The target was a cupin domain-containing protein from Maridesulfovibrio.

Target sequence: MNINETATLFSNGTIEFEGQSKSCCDLPWNQHPAFKGVALKNLLSAAETDGGLSSHIVKIEPGCTLEEHIHEAQWELHEVISGQGTANLSGKKMNYSTGRMTVIPKGCLHSVTAGENGLVILAKFFPGAS

Starting binder sequence: MSEEMFNFFVKELLEDFKYEAKRNGLKSVAEVKKYHPRYFKNMSPRLVKEIEKELKKWFKELRKR

Predicted complex (target, then binder):
Amino acid sequence: MNINETATLFSNGTIEFEGQSKSCCDLPWNQHPAFKGVALKNLLSAAETDGGLSSHIVKIEPGCTLEEHIHEAQWELHEVISGQGTANLSGKKMNYSTGRMTVIPKGCLHSVTAGENGLVILAKFFPGAS
Amino acid sequence: MSEEMFNFFVKELLEDFKYEAKRNGLKSVAEVKKYHPRYFKNMSPRLVKEIEKELKKWFKELRKR
């Protein structure tokens, strides 16, 4: 899939925390064990923030789906940083496109399908999920 | 895969399986596996084993109630 410059910058960027730097280009992509065409890069773990938040990048190949799932304990923020697609949030359909942000409340079932150019989402969890 | 990412995927998949089990009245690991055959087909043996272990534990806790 083609990934725009913004998504590349976040995927290979720098995380600053308490005077330390983490290089995201050194972090691995992890294939989702159940959702075909879905990979995650773990940017910031819950352990690093004493449970306050976590963040990862979700990369969805064209036509693939981050299939329906739920986070009982976390609010989630999706920030679309490349591509476009569609989402379903508890039966409500909406478009994802670069620059759009979506808030997913605790207990909200959701799924996301990438369009023909794929989809890259910067995801944040409050409190931290991992 | 790091242990952190493995634990993340276990937690996320368990949340989904528990939610669907409650919603659909599934009472055992076998019923969960029958309800989600594609997910279990796609998971590594290590992940399946951990999920099955945690689901068995969860169903046991529910029956105590």

None of these binders was made or assayed, so every structure and binding effect below is a prediction.

## Trial 1: F8W

F8W was a predicted loss for binding. In the binder's first helix, Phe8 had rested against target Leu40, His56, Ala129 and Ser130. Tryptophan added a hydrogen bond to Ser130 but left Ala129, and binder Tyr39 lost its hydrogen bond to target Glu67. The larger ring may have fitted less well, and the starting design remained the incumbent.

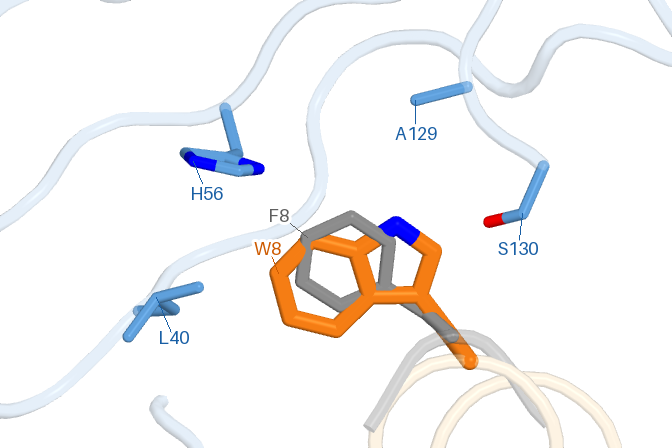
F8W beside target Leu40, His56, Ala129 and Ser130, with the old side chain gray, the new one orange and target residues blue. These views use one predicted model apiece and draw its polar contacts as dashes; the text goes by what most predictions agree on, which may be fewer bonds.

## Trial 2: Y19F

With Y19F engineered in, the target was predicted to find the binder an essentially unchanged partner. Either ring, farther along the first helix, lay against target Ile70 and Leu109, suggesting that these nonpolar side chains had little use for the hydroxyl. Tyr19 stayed.

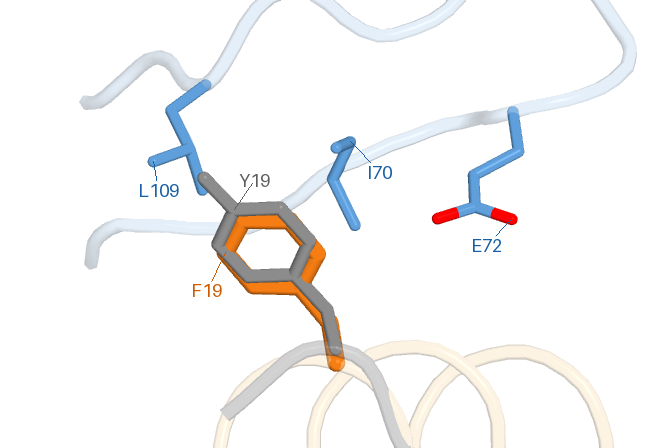
Y19F with target Ile70, Glu72 and Leu109.

## Trial 3: F8R

Predicted affinity following F8R, with the incumbent as reference, decreased sharply. No reliable bound arrangement emerged. Arginine probably suited the partly nonpolar surface around target Leu40 and Ala129 poorly, since it replaced a hydrophobic ring with a flexible, charged chain. Phe8 was retained.

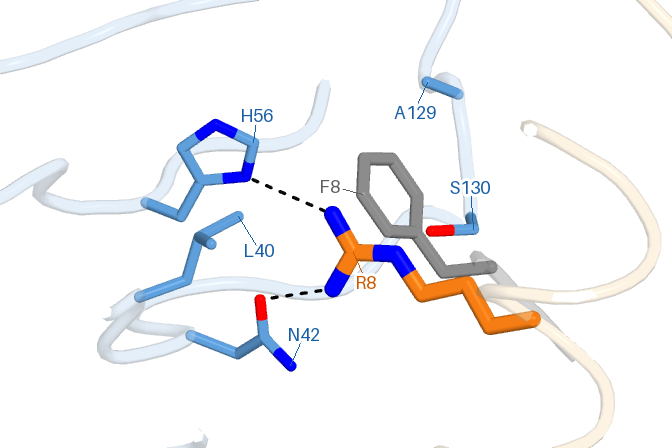
F8R with target Leu40, Asn42, His56, Ala129 and Ser130.

## Trial 4: F9Y+K11L

F9Y+K11L was a large predicted loss for binding. In the first helix, Phe9 had nestled against target Asn30, His32, Pro33 and Leu40, while Lys11 only grazed target Ala129. The variant could not be placed with confidence and was dropped. Phe9's closer involvement made the added hydroxyl the likelier cause, but the pair did not separate the effects.

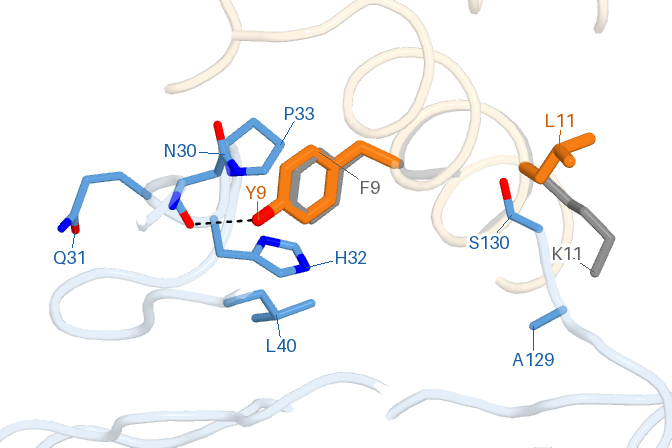
F9Y+K11L with target Asn30, His32, Pro33, Leu40 and Ala129.

## Trial 5: L13F+N42P

Given L13F+N42P, the binder was predicted to become a tighter partner for the target. Binder Leu13, in the first helix, and binder Asn42, in a loop, had only brushed target Pro33 and Ala34. Now Phe13 lay against target His32, Pro33 and Ala34, and Pro42 against Ala34.

Better nonpolar coverage of this target loop plausibly outweighed the loss of binder Phe9's contact with Asn30 and binder Tyr39's hydrogen bond to Glu67. Neither substitution could be credited alone, and both entered the incumbent.

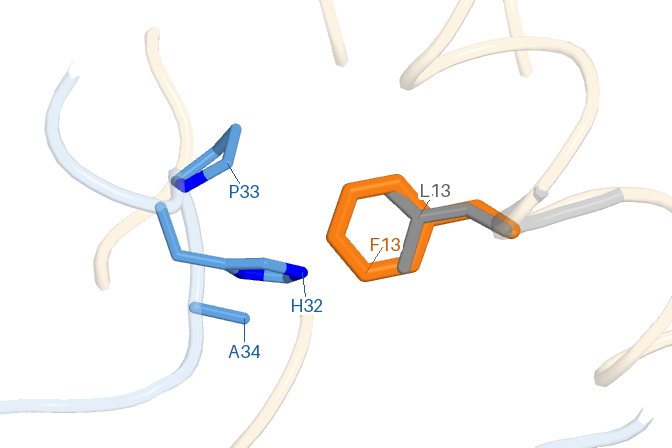
L13F with target His32, Pro33 and Ala34.

## Trial 6: F9Y+E12D

Modelled affinity after F9Y+E12D fell far below the incumbent's, and no dependable complex emerged. Binder Glu12, in the first helix, had hydrogen-bonded to target His71, which the shorter aspartate might not reach. Tyr9 had now appeared in two heavily disfavored pairs, but never alone, so its share remained uncertain. Neither substitution was kept.

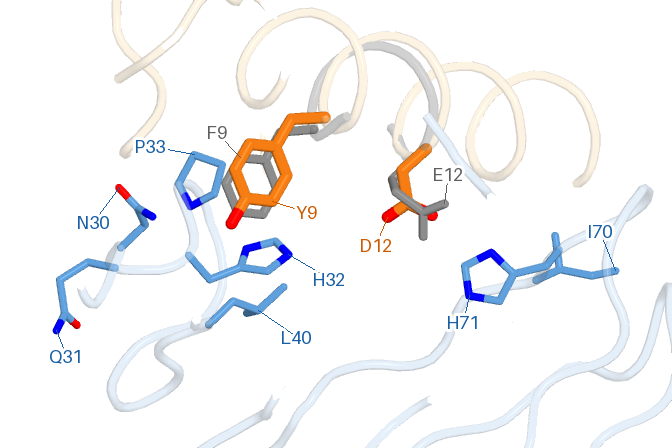
F9Y+E12D with target His32, Pro33, Leu40, Ile70 and His71.

## Trial 7: E12Y

E12Y was a severe computed loss for binding. It replaced the carboxylate that had bonded to target His71 with a bulky ring, and the binding position became uncertain. Together with the preceding trial, this suggested that both the length and the chemistry of glutamate mattered among the target's histidines. Glu12 stayed.

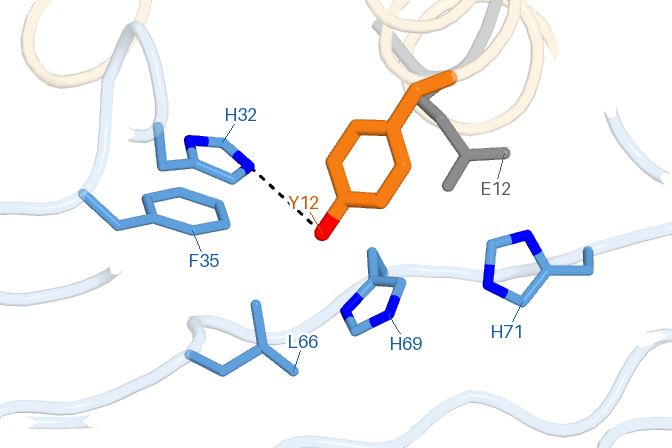
E12Y with target His32, Phe35, Leu66, His69 and His71.

## Trial 8: D16L

Once D16L was introduced, the target was predicted to find the binder a much tighter partner. Asp16, in the first helix, had touched target His69 and hydrogen-bonded to the backbone of Ile70. Leu16 instead leaned on target Glu68. Binder Glu12 exchanged its hydrogen bond to His71 for close contact with His69 and His71, and binder Phe8 left Leu40.

Burying a carboxylate is costly, especially near another acid, so removing one beside Glu68 may have been worth more than the lost hydrogen bonds. Leu16 joined the incumbent.

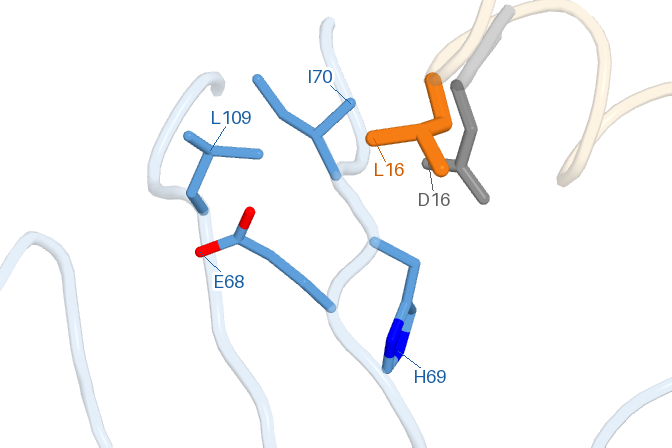
D16L with target Glu68, His69, Ile70 and Leu109.

## Trial 9: F9V+E20S

Relative to the incumbent, predicted affinity following F9V+E20S decreased greatly. Val9 still met target His32 and Pro33 but fell short of Leu40. Ser20, in the same helix, removed the like-charge pairing of Glu20 with target Glu68 and made no lasting contact itself. Several neighboring contacts also rearranged. Since relieving repulsion should help, valine was the likelier cause, though it was not isolated. The pair was discarded.

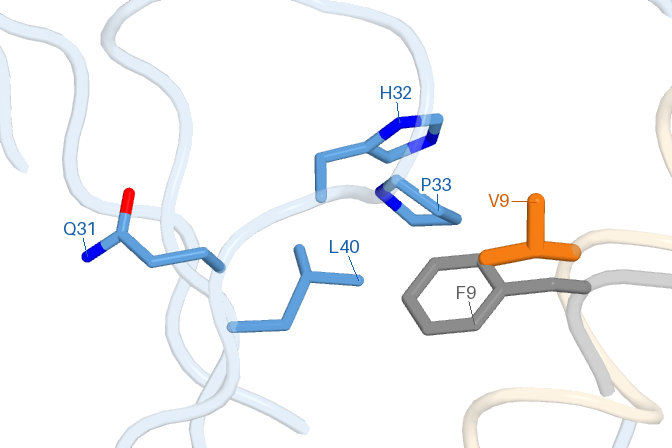
F9V with target Gln31, His32, Pro33 and Leu40.

## Trial 10: E15S

E15S was predicted to be binding-neutral. Glu15, in the first helix, had hydrogen-bonded to the backbone of target Glu72, whereas serine touched Ile70. Either that bond was worth little or the new contact compensated. The incumbent kept Glu15.

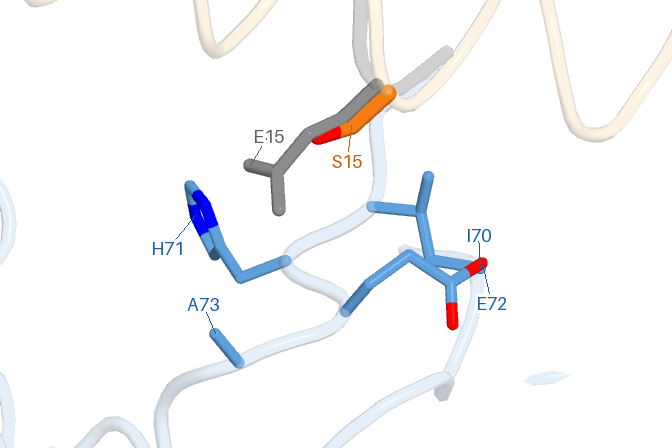
E15S with target Ile70, His71, Glu72 and Ala73.

## Trial 11: K11A+E15D

With K11A+E15D built in, the binder was expected to remain about as tight a partner. Lys11 had only skimmed target Gln74 and Ala129, and alanine made no persistent contact. Asp15 preserved the bond to the Glu72 backbone and lay against target Ile70 and Glu72. Both positions appeared tolerant, and neither substitution was carried forward.

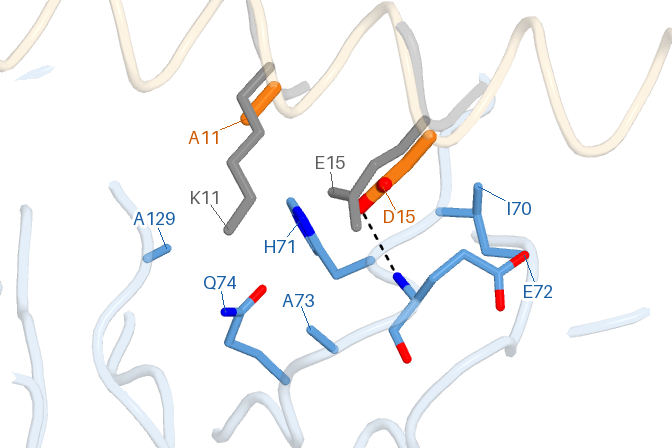
K11A+E15D with target Ile70, Glu72, Gln74 and Ala129.

## Trial 12: M5Y+Y19L

Computed affinity following M5Y+Y19L was maintained at about the incumbent's level. Early in the first helix, Tyr5 kept methionine's contacts with target Asn30, Leu40 and Asn42 and added a hydrogen bond to His56. Leu19 held on to target Leu109 but lost Ile70. A gain and a loss might have cancelled, or both might have been negligible. The incumbent stood.

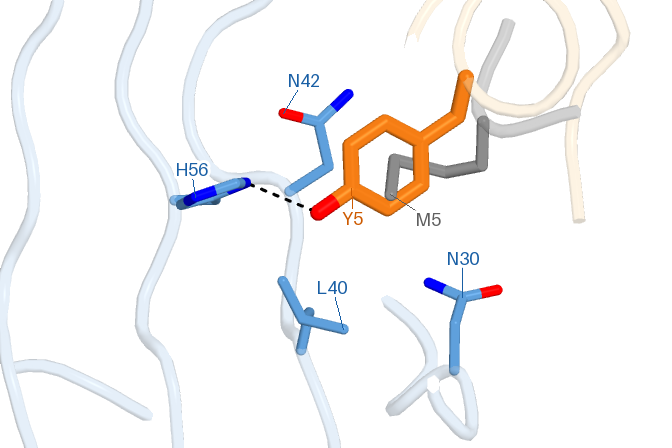
M5Y with target Asn30, Leu40, Asn42 and His56.

## Trial 13: F9L

F9L was a large predicted loss for binding. Like valine, leucine reached target His32 and Pro33 but not Leu40, and this time no second substitution clouded the result. Binder Leu16 also lost target Glu68, but that had happened in the neutral trials 11 and 12 too. Hydrophobicity alone seemed insufficient without phenylalanine's reach and flat shape, so Phe9 stayed.

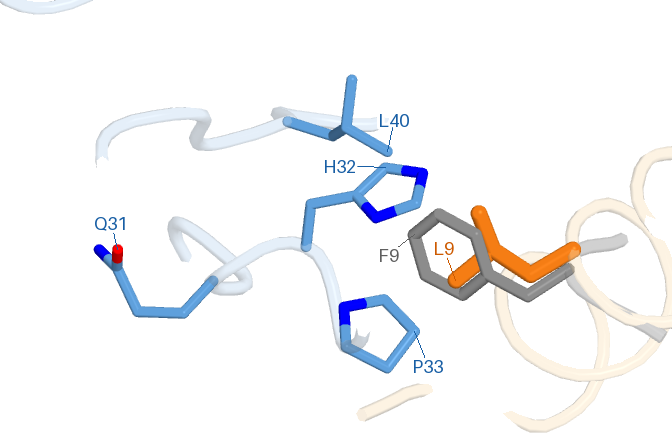
F9L with target Gln31, His32, Pro33 and Leu40.

## Trial 14: F9N

With F9N in place, the target was predicted to find the binder a far looser partner. The variant had no trustworthy bound position and was set aside. Small, polar asparagine presumably could not cover target His32, Pro33 and Leu40. All the replacements tried here were consistent with a site suited to a full aromatic ring without a polar tip.

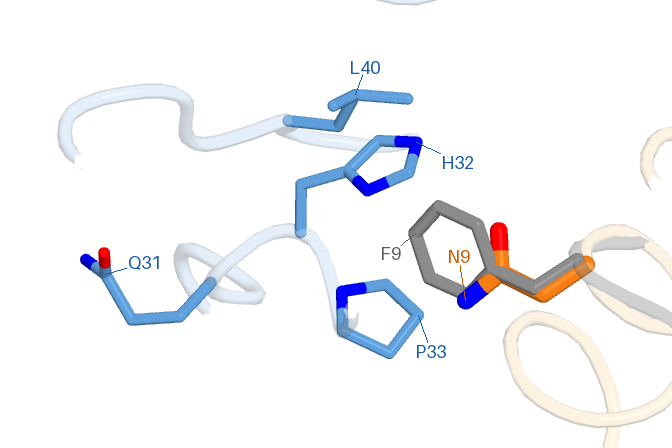
F9N, laid onto the earlier design's pose, with target Gln31, His32, Pro33 and Leu40.

## Trial 15: P42N

Predicted affinity decreased from the incumbent's following P42N. This reversion replaced proline's nonpolar contact with target Ala34 by a hydrogen bond to that residue's backbone, and binder Leu16 lost target Glu68. Proline may have helped through its fit or by stiffening the binder's loop. The trial showed that Pro42 contributed in this background, although it left Phe13's share unresolved. Pro42 was retained.

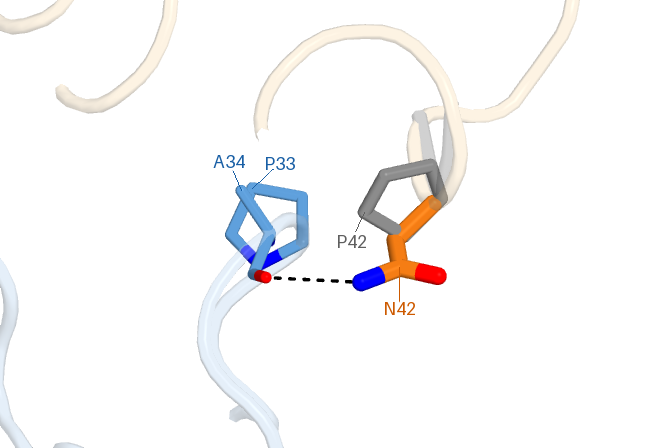
P42N with target Pro33 and Ala34.

## Trial 16: E20K

E20K was a predicted gain for binding. Binder Glu20 had placed a negative charge close to target Glu68, and lysine formed a salt bridge with that same residue. Turning repulsion into attraction was the likely reason, echoing the removal of an acid at position 16, one helical turn away. Lys20 entered the incumbent.

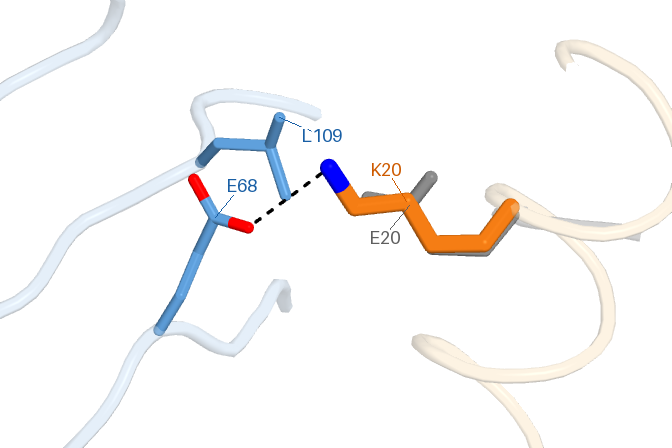
E20K with target Glu68 and Leu109.

## Trial 17: E15S+S28T

Carrying E15S+S28T, the binder was predicted to be an essentially unchanged partner for the target. Ser15 again traded the bond to the target's Glu72 backbone for contact with Ile70. Binder position 28, in a loop, had no sustained target contact as either serine or threonine. The result agreed with trial 10, and neither substitution was adopted.

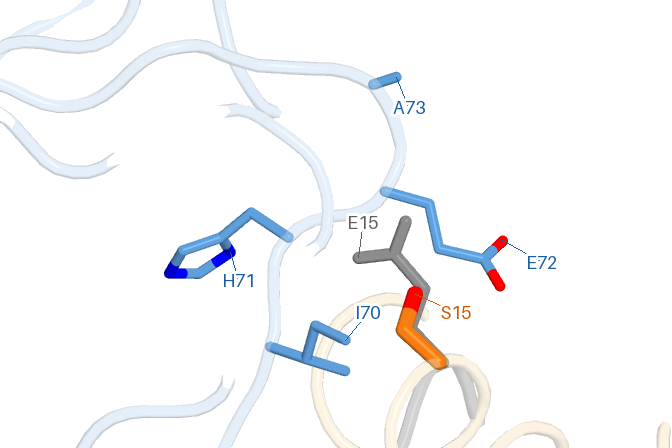
E15S with target Ile70, His71, Glu72 and Ala73.

## Trial 18: K22R

Against the incumbent, modelled affinity following K22R was maintained. Neither basic side chain at this first-helix position engaged the target consistently. Binder Glu4 lost a hydrogen bond to target Ser45 at no apparent cost, and Lys22 stayed.

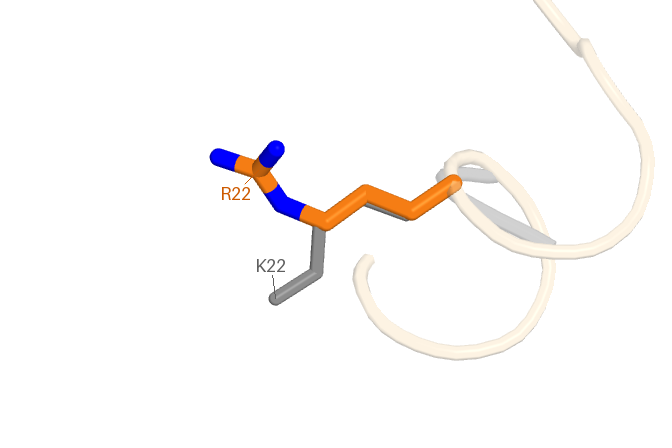
K22R, with no target residue near enough to be drawn.

## What the target wanted

The best design was the incumbent from trial 16, which carried L13F+D16L+E20K+N42P. It was predicted to bind far better than the starting design, with a confidently modelled interface.

Final binder sequence: MSEEMFNFFVKEFLELFKYKAKRNGLKSVAEVKKYHPRYFKPMSPRLVKEIEKELKKWFKELRKR

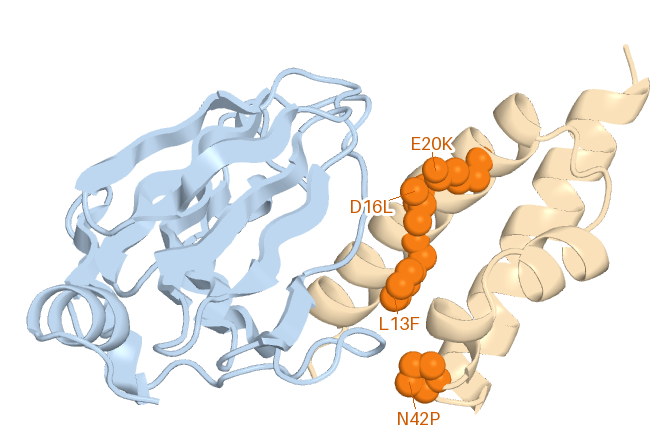
The final complex, with the target pale blue, the binder pale orange and the side chains that differ from the start as orange spheres.

The binder's first helix carried most of the interface. The predictions favored phenylalanine at binder position 8, against target His56 and Ala129, and at position 9, spanning His32, Pro33 and Leu40. They also favored glutamate at position 12, beside target His69 and His71. Around target Pro33 and Ala34 they favored nonpolar coverage by binder Phe13 and Pro42, with direct evidence only for the proline. Near target Glu68, they preferred hydrophobic leucine at position 16 and positively charged lysine at position 20.

Binder positions 5, 11, 15 and 19 appeared more permissive, although Met5 and Tyr19 both covered nonpolar target side chains, and positions 22 and 28 made no sustained contact. Binder Arg38 formed a salt bridge with target Glu67, Tyr39 met Phe35 and Leu47 met Pro33, but these positions were never varied.

The predictions argued against a larger or charged residue at position 8, a smaller or more polar one at position 9, a bulky ring at position 12, and acids facing target Glu68. An added hydrogen bond was no guarantee of better predicted binding, and the modelled gains came with closer nonpolar fit and better-matched charge.